# Fitting a helical minibinder to ureidoglycolate hydrolase

The target is ureidoglycolate hydrolase from Deinococcus, or possibly one domain of it. The site spans several strands and their neighbouring loops, a surface rich in leucine, valine and tryptophan. The binder has 85 residues and meets it with three helices.

Target sequence: MPAIPQPLTAAAFAPYGEALTWPAAEADASGPGWNWWAERLRLPLDARPWSVGLLRLTPTPLVIEWAERHAHSAELIVPLDGPCHVYVALEGEPGHPDLGAVQVFTVLPGEAALLHPGVWHGAPFAAGGSACVLVLLPAGTGRDDTLKATFAPRRLA

Starting binder: SEEEDEELRKEQVALLFAIFKQTAKQALKAAAEDPEKFQQKMGLMQIIYSIVKAMSDDEELHEKMEGLMKEAMEKYAEAQRKKAQ

The predicted pose of the binder on its target:
């Protein structure tokens, strides 16, 4: 079932997390020729240290064959210099994503997507050429808080 | 260990600040010629700032980051005023 990439919006992304898009709300401060938004994203940081990862993407077909979820950890995705596609799904059968309802969001530089704990996802795809993407989540999540599912390759777009 | 975790955090904040500084340079360069790119770079600076605020209590670093964002915004406002003349 195709899942055509869609623009990142707060309304569409709400089942999966928080979207930071530009401009999201009335400016907190402004002056001639500029607007400022404070606290555009509230991170759910706790006593656990967070890890900052850097992912380099090159264009590949939008085909998925695995997904993962972090039951207790949020994950923040921030493209630095090029857009990326983020695929997400809610749980279907226990331990598996609902493959009939995969959604794909295009996240632009200057935007960010914060995934709720428990949301099925995988590595982002480059959306307009090569891209570097900042990925933040609690340290040790990959070792201690990751459930992975594999499935027959599926083309999303 | 707590000491290793703290050193890792410092390294991560330093990386984020390096990315922030590079982004600030790009925003300043875009301020006169490319409003869309300026807005994208300002958005990224604000996101990175929010992350650093959450990861670090270093007030001197916070003030430096705030200053760079204000400088970029002022440069943009100046460029827009010149276009209006």
């Amino acid at each position: 079932m195709p899942a055509i990439p869609q623009p990142l919006t707060a309304a569409a992304f709400a089942p999966y997390g928080e979207a930071l898009t530009w401009p999201a709300a009335e400016a907190d401060a402004s002056g001639p020729g500029w607007n400022w938004w404070a606290e555009r994203l509230r991170l759910p940081l706790d006593a656990r240290p967070w890890s900052v990862g850097l992912l380099r993407l090159t264009p590949t077909p939008l085909v998925i064959e695995w997904a993962e979820r972090h039951a207790h950890s949020a994950e923040l995705i921030v493209p630095l210099d090029g857009p990326c596609h983020v695929y997400v799904a809610l749980e279907g059968e226990p331990g598996h994503p609902d493959l009939g309802a995969v959604q794909v969001f295009t996240v632009l530089p200057g935007e960010a997507a914060l995934l709720h704990p428990g949301v099925w996802h995988g590595a982002p795809f480059a959306a307009g050429g090569s891209a570097c993407v900042l990925v933040l989540l609690p340290a040790g999540t990959g070792r201690d808080d990751t459930l992975k599912a594999t499935f027959a390759p599926r083309r999303l777009a | 260990s707590e000491e290793e975790d703290e050193e890792l955090r410092k390294e991560q904040v330093a990386l984020l600040f390096a990315i922030f500084k590079q982004t600030a340079k790009q925003a300043l360069k875009a301020a006169a010629e490319d409003p869309e790119k300026f807005q994208q770079k300002m958005g990224l600076m604000q996101i990175i700032y929010s992350i650093v605020k959450a990861m670090s209590d270093d007030e001197e670093l916070h003030e430096k980051m705030e200053g760079l964002m204000k400088e970029a915004m002022e440069k943009y406002a100046e460029a827009q005023r010149k276009k209006a003349q």

Every structure here is computed, and every statement about binding rests on a prediction for the modelled interface, not on a measurement. Each variant is made from, and compared with, the best design so far, called the reference. Swaps are always in the binder, and residues belong to the binder unless marked as the target's.

## Along the three helices

Variant 1. D5 in helix 1 rests against target P49, and G43 in helix 2 grazes target W22 and G110. What follows from D5I with G43T?

Prediction: A large loss, with no reliable placement of the binder. Threonine may crowd a spot where glycine allows close approach, though D5I could also be responsible. The starting design remains the reference.

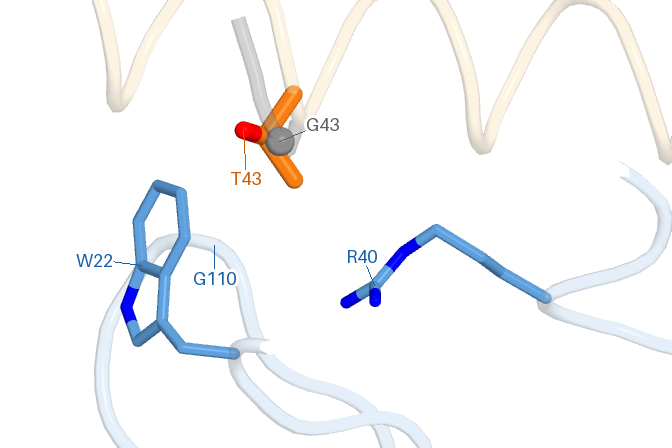
G43T beside target W22, R40 and G110, with the old side chain gray, the new one orange and target residues blue. Throughout, dashed lines are the polar contacts of just the one model drawn; the text goes by what most predictions agree on, which may be fewer bonds.

Variant 2. Neither L8 in helix 1 nor E74 in helix 3 keeps a steady contact with the target. What do L8F and E74Q do?

Prediction: Predicted affinity increases greatly, and this becomes the reference. F8 reaches target P49, S51 and A139, while Q12 gains a hydrogen bond to the backbone of target V52. Q74 makes no steady contact here. The larger ring plausibly covers surface that leucine cannot, although the swaps are not tested apart.

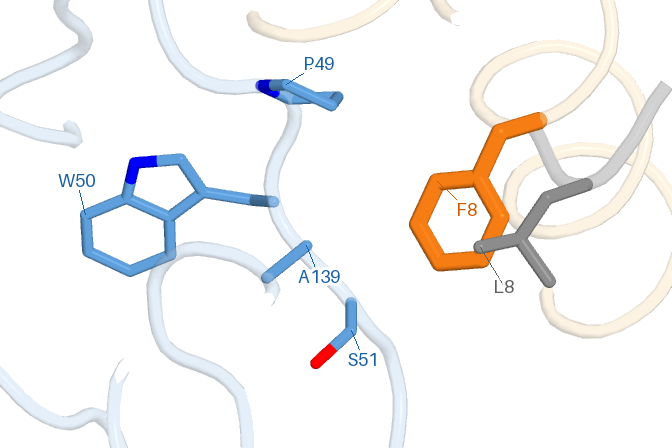
L8F with target P49, W50, S51 and A139.

Variant 3. S50 in helix 2 brushes target L41, and M73 in helix 3 lies against target W34. How does the binder fare with S50D and M73Q?

Prediction: It comes out ahead and is the new reference. D50 sits against target L41. Q73 touches target W34 and N35 and hydrogen-bonds to the latter's backbone, which methionine's side chain is ill suited to do. Next door, Q74 now bonds to the backbones of target P32 and G33. Better anchoring of helix 3 may explain the gain, but D50 could contribute too.

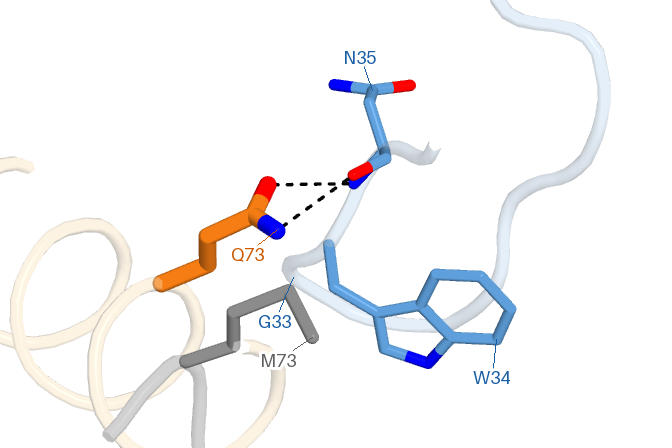
M73Q with target G33, W34 and N35.

Variant 4. In helix 1, R9 has no lasting partner and L16 touches target V52. What is the effect of R9L and L16G?

Prediction: This is a far poorer predicted binder, so the reference stays. L9 only skims target W50, and G16 has no steady contact. Glycine removes a nonpolar side chain and tends to loosen helices, making it the likelier cause.

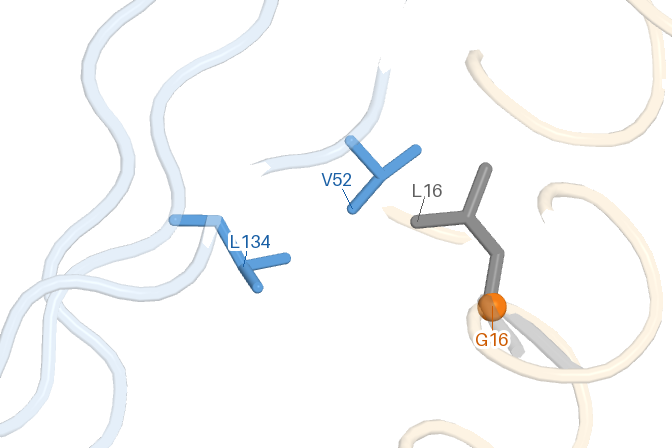
L16G near target V52 and L134.

## Around target W36 and L80

Variant 5. Y49 in helix 2 leans on target W36, which E66 in helix 3 only grazes. Do Y49H and E66Q matter?

Prediction: The pair is predicted to be harmless, but brings no gain and is not kept. H49 and Q66 both lie against target W36. Histidine still offers the tryptophan a flat ring, which may be all that is needed.

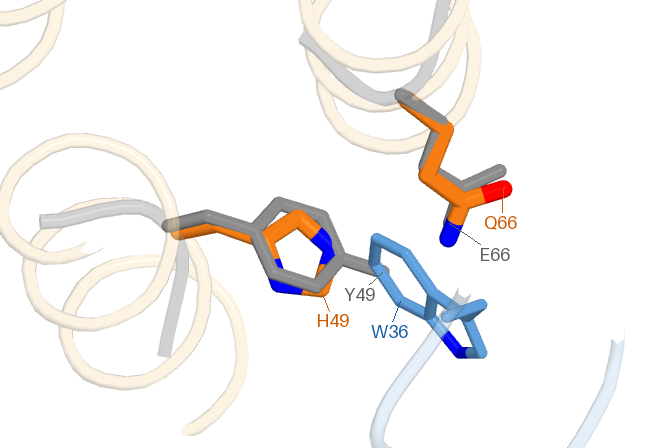
Y49H and E66Q around target W36.

Variant 6. L44 in helix 2 contacts target L80, and K70 in helix 3 contacts target W34. Where do L44V and K70E leave the design?

Prediction: About level in the prediction, so the reference holds. V44 keeps target L80 and adds target P109, while E70 has no steady contact. A smaller nonpolar residue seems adequate at 44, and the lysine's contact appears dispensable.

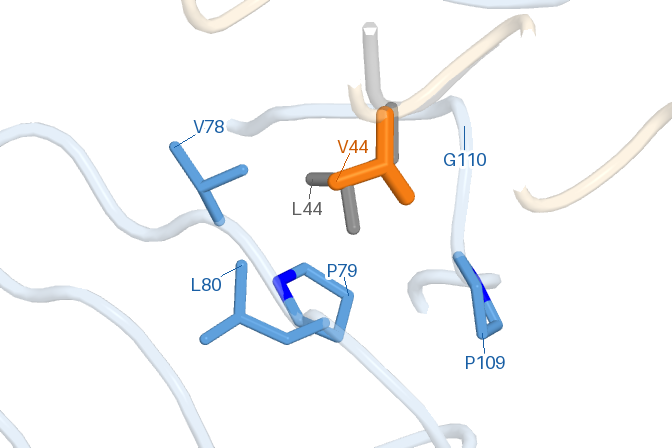
L44V with target V78, P79, L80, P109 and G110.

Variant 7. Q12 touches target S51 and bonds to the backbone of target V52, while L44 meets target L80. What about Q12E with L44H?

Prediction: Predicted affinity decreases sharply, the model finds no convincing arrangement, and the swaps are dropped. Glutamate lacks glutamine's hydrogen-bond donor, and histidine brings a polar ring to a greasy patch. Either could account for the loss.

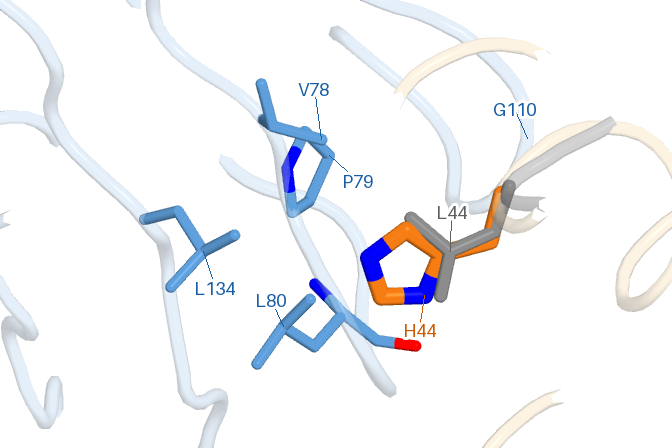
L44H, laid onto the reference's pose, with target V78, P79, L80, G110 and L134.

## Helix 1 and the middle of helix 2

Variant 8. F8 covers target P49, S51 and A139, and L15 sits against target V52. How do F8D and L15I compare?

Prediction: They come out far behind and are discarded. D8 holds no steady contact, and I15 only brushes target V52. A short, charged side chain probably cannot replace the ring on this mostly nonpolar patch, though the weaker contact at 15 may add to the cost.

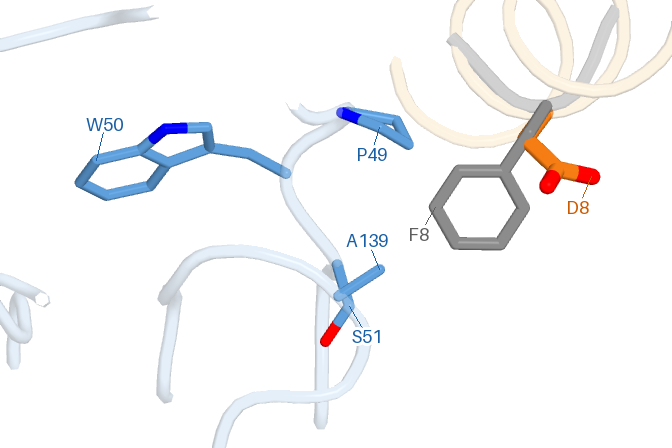
F8D with target P49, W50, S51 and A139.

Variant 9. L16 touches target V52, and E66 lies at the edge of target W36. What happens with L16F and E66D?

Prediction: The pair is predicted to be very harmful, and the reference is unchanged. No trustworthy complex emerges, so contacts cannot explain the result. Phenylalanine may be too bulky at 16, and aspartate favors helices less than glutamate does.

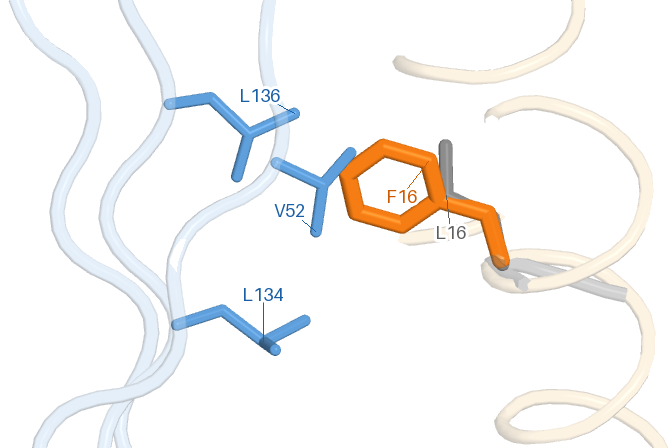
L16F, laid onto the reference's pose, with target V52, L134 and L136.

Variant 10. I47 in helix 2 nestles against target V78, G110, E111 and A112. Q74 bonds to the backbones of target P32 and G33 and touches target W34. What do I47F and Q74H bring?

Prediction: A large loss, and neither is kept. F47 retains target V78 and A112 but trades target G110 and E111 for target L20, L41 and L76. H74 loses its hold on the loop. The ring may shift helix 2, or the missing bonds may be decisive; reaching new nonpolar partners evidently guarantees nothing.

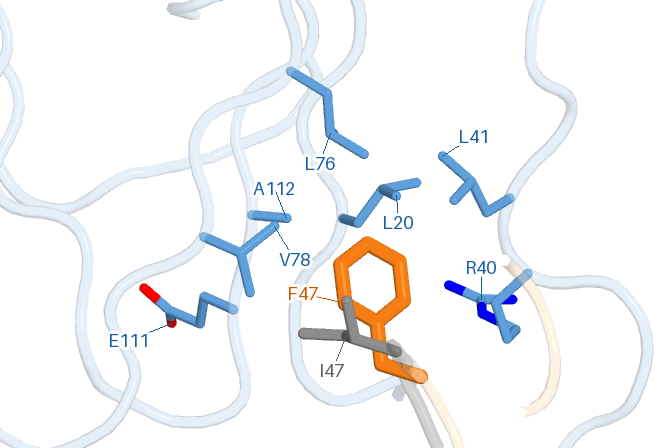
I47F among target L20, R40, L41, L76, V78, E111 and A112.

Variant 11. I47 occupies that same spot by target V78 and A112, and D50 touches target L41. What comes of I47R with D50K?

Prediction: The variant falls far behind, with no dependable binding position, and is set aside. Arginine would bring charge into a largely nonpolar hollow, and lysine may be repelled by the nearby target R40.

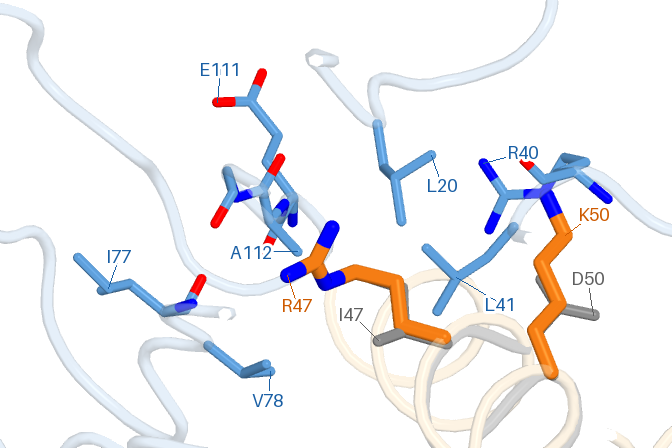
I47R and D50K, laid onto the reference's pose, with target L20, R40, L41, V78, E111 and A112.

Variant 12. L16 meets target V52, and M55 in helix 2 meets target W50. How do L16V and M55Q fare?

Prediction: Predicted affinity is about unchanged, and the reference stands. V16 keeps target V52, and Q55 stays against target W50 while adding a hydrogen bond to its backbone, with no net benefit. Alongside the glycine and phenylalanine variants, this suggests that position 16 wants a medium-sized aliphatic side chain.

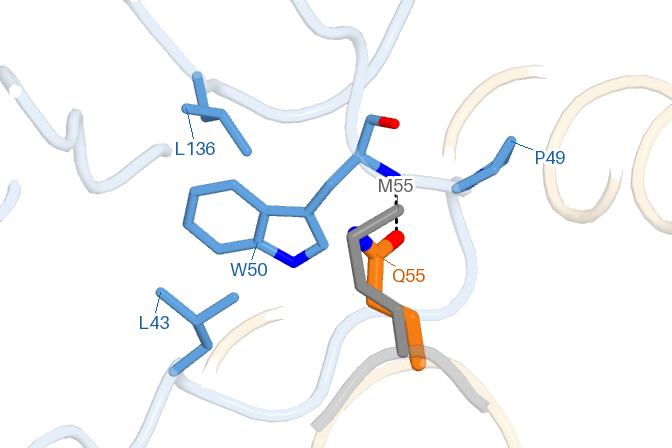
M55Q with target L43, P49, W50 and L136.

Variant 13. F8 lies over target P49, S51 and A139, while Q74 bonds to target P32 and G33. What is expected of F8N with Q74L?

Prediction: A much poorer predicted binder, which is not carried forward. N8 makes no steady contact. L74 touches target G33 and W34, but the hydrogen bonds are gone. Neutral asparagine loses the patch just as aspartate does, pointing to the missing ring more than to charge, though both variants carry a second swap.

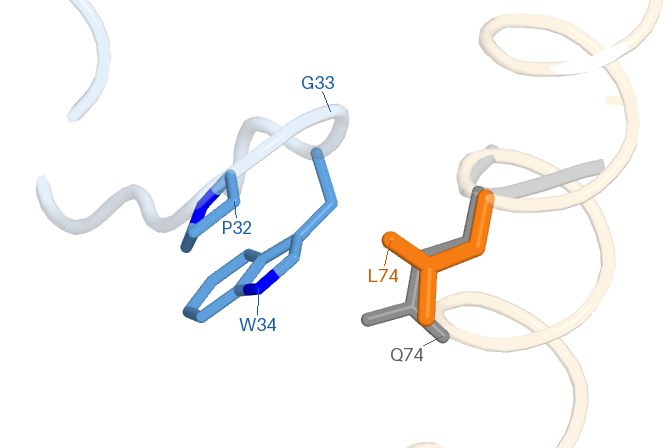
Q74L with target P32, G33 and W34.

## Helix 2 against the target's leucines and tryptophans

Variant 14. In helix 2, Q40 rests on target P109, and I51 on target L76 and L136. What do Q40K and I51L change?

Prediction: Predicted affinity decreases steeply, so the reference stays. K40 only skims target W22, P109 and G110. L51 keeps both leucines and adds target L43, but I47 loses target A112 and D50 loses target L41. Leucine's different branching may nudge the helix, although these modest changes do not fully explain so large a loss.

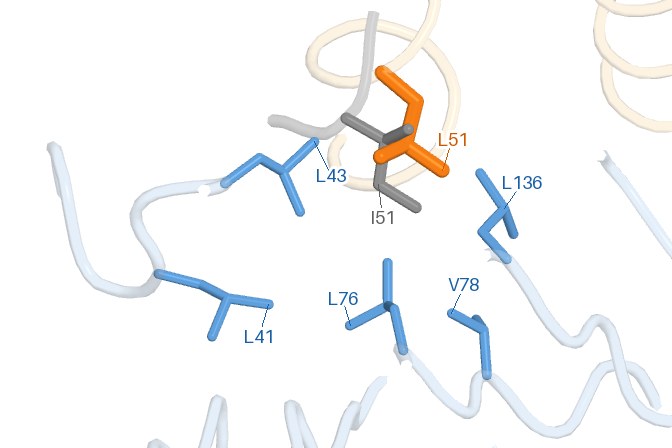
I51L with target L41, L43, L76, V78 and L136.

Variant 15. I51 contacts target L76 and L136, and Q74 bonds to the loop at target P32 and G33. What results from I51V with Q74E?

Prediction: A plain loss, and the pair is dropped. V51 only grazes the surrounding leucines, and E74 merely brushes the loop. Valine is probably a little short, and glutamate's side chain cannot donate a hydrogen bond to a backbone carbonyl.

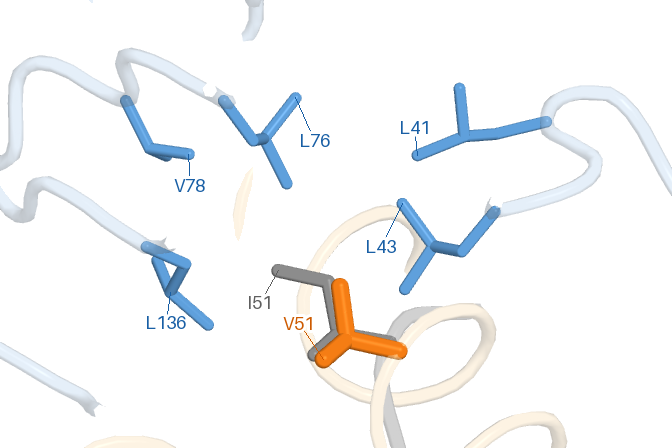
I51V with target L41, L43, L76, V78 and L136.

Variant 16. In helix 2, Q39 grazes target W22, and Q46 hydrogen-bonds to the backbone of target W37. What do Q39D and Q46F do?

Prediction: Together they are predicted to be helpful, and this variant becomes the reference. F46 gives up the bond and settles against target W22, W36 and W37, while D39 bonds through its own backbone to target W22. D50 bonds to the backbones of target R40 and L41, as it also does in some unimproved variants. An aromatic ring among tryptophans is the likeliest source of the gain, but it is not tested alone.

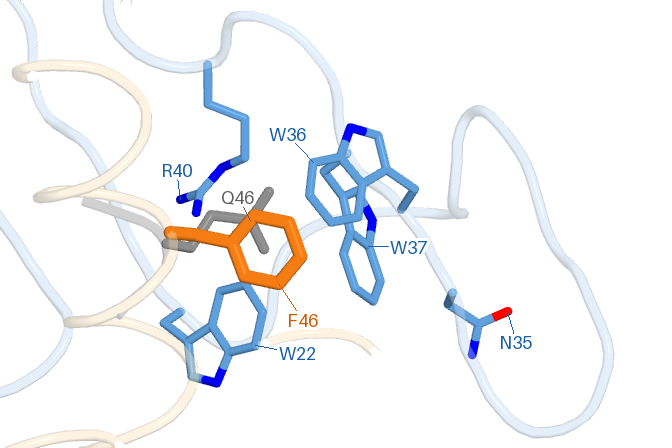
Q46F with target W22, N35, W36, W37 and R40.

Variant 17. I47 touches target V78, G110, E111 and A112, and I51 now touches target L41, L76 and L136. How do I47M and I51V compare?

Prediction: They come out behind and are not kept. M47 retains only target V78 and A112. V51 touches target L43 and L136 but loses target L41 and L76. Both variants with valine at 51 show a loss, which suggests that isoleucine fills this space better.

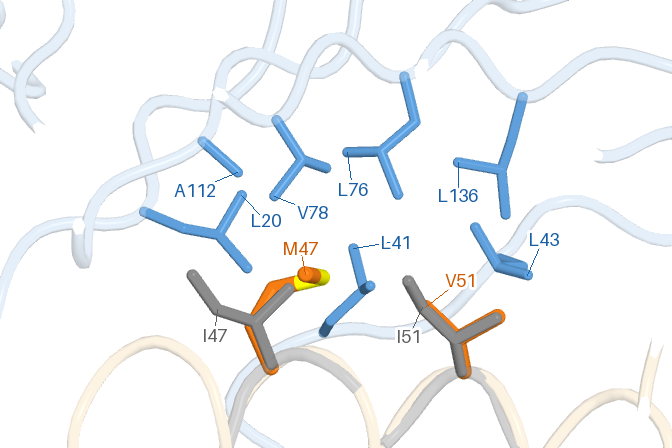
I47M and I51V with target L20, L41, L43, L76, V78, A112 and L136.

## What the target wants

The best design is variant 16, which carries L8F, Q39D, Q46F, S50D, M73Q and E74Q. It is a far better predicted binder than the start, with a confidently modelled interface.

Its sequence: SEEEDEEFRKEQVALLFAIFKQTAKQALKAAAEDPEKFDQKMGLMFIIYDIVKAMSDDEELHEKMEGLMKEAQQKYAEAQRKKAQ

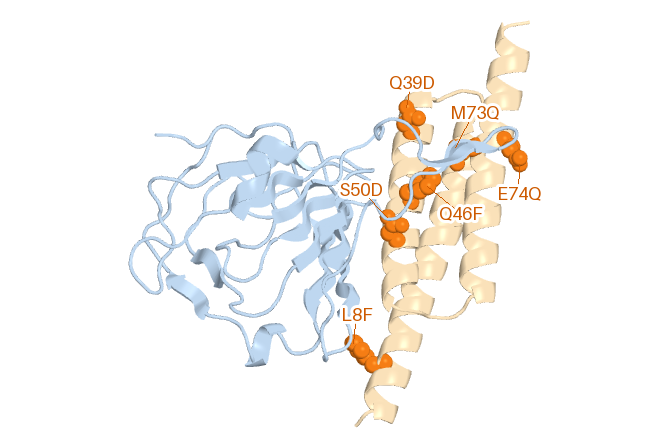
The whole final complex, target pale blue and binder pale orange, with side chains that differ from the start as orange spheres.

Since every variant pairs two swaps, the preferences at single positions are inferences. The predictions favor aromatic rings at binder position 8, over target P49, and at 46, among target W22, W36 and W37. They favor isoleucine at 47 and 51, against the patch around target L76, V78 and L136, and leucine or valine at 16 and 44. Glutamines at 12, 73 and 74 and aspartate at 50 supply hydrogen bonds to the target's backbone. Positions 49, 55 and 70 appear more forgiving.

The predictions argue against small polar residues at 8, glycine or a bulky ring at 16, histidine at 44, and positive charge at 47 and 50. They also counsel caution in enlarging G43, replacing Q12 or Q74, or reshaping either central isoleucine, even with another nonpolar side chain.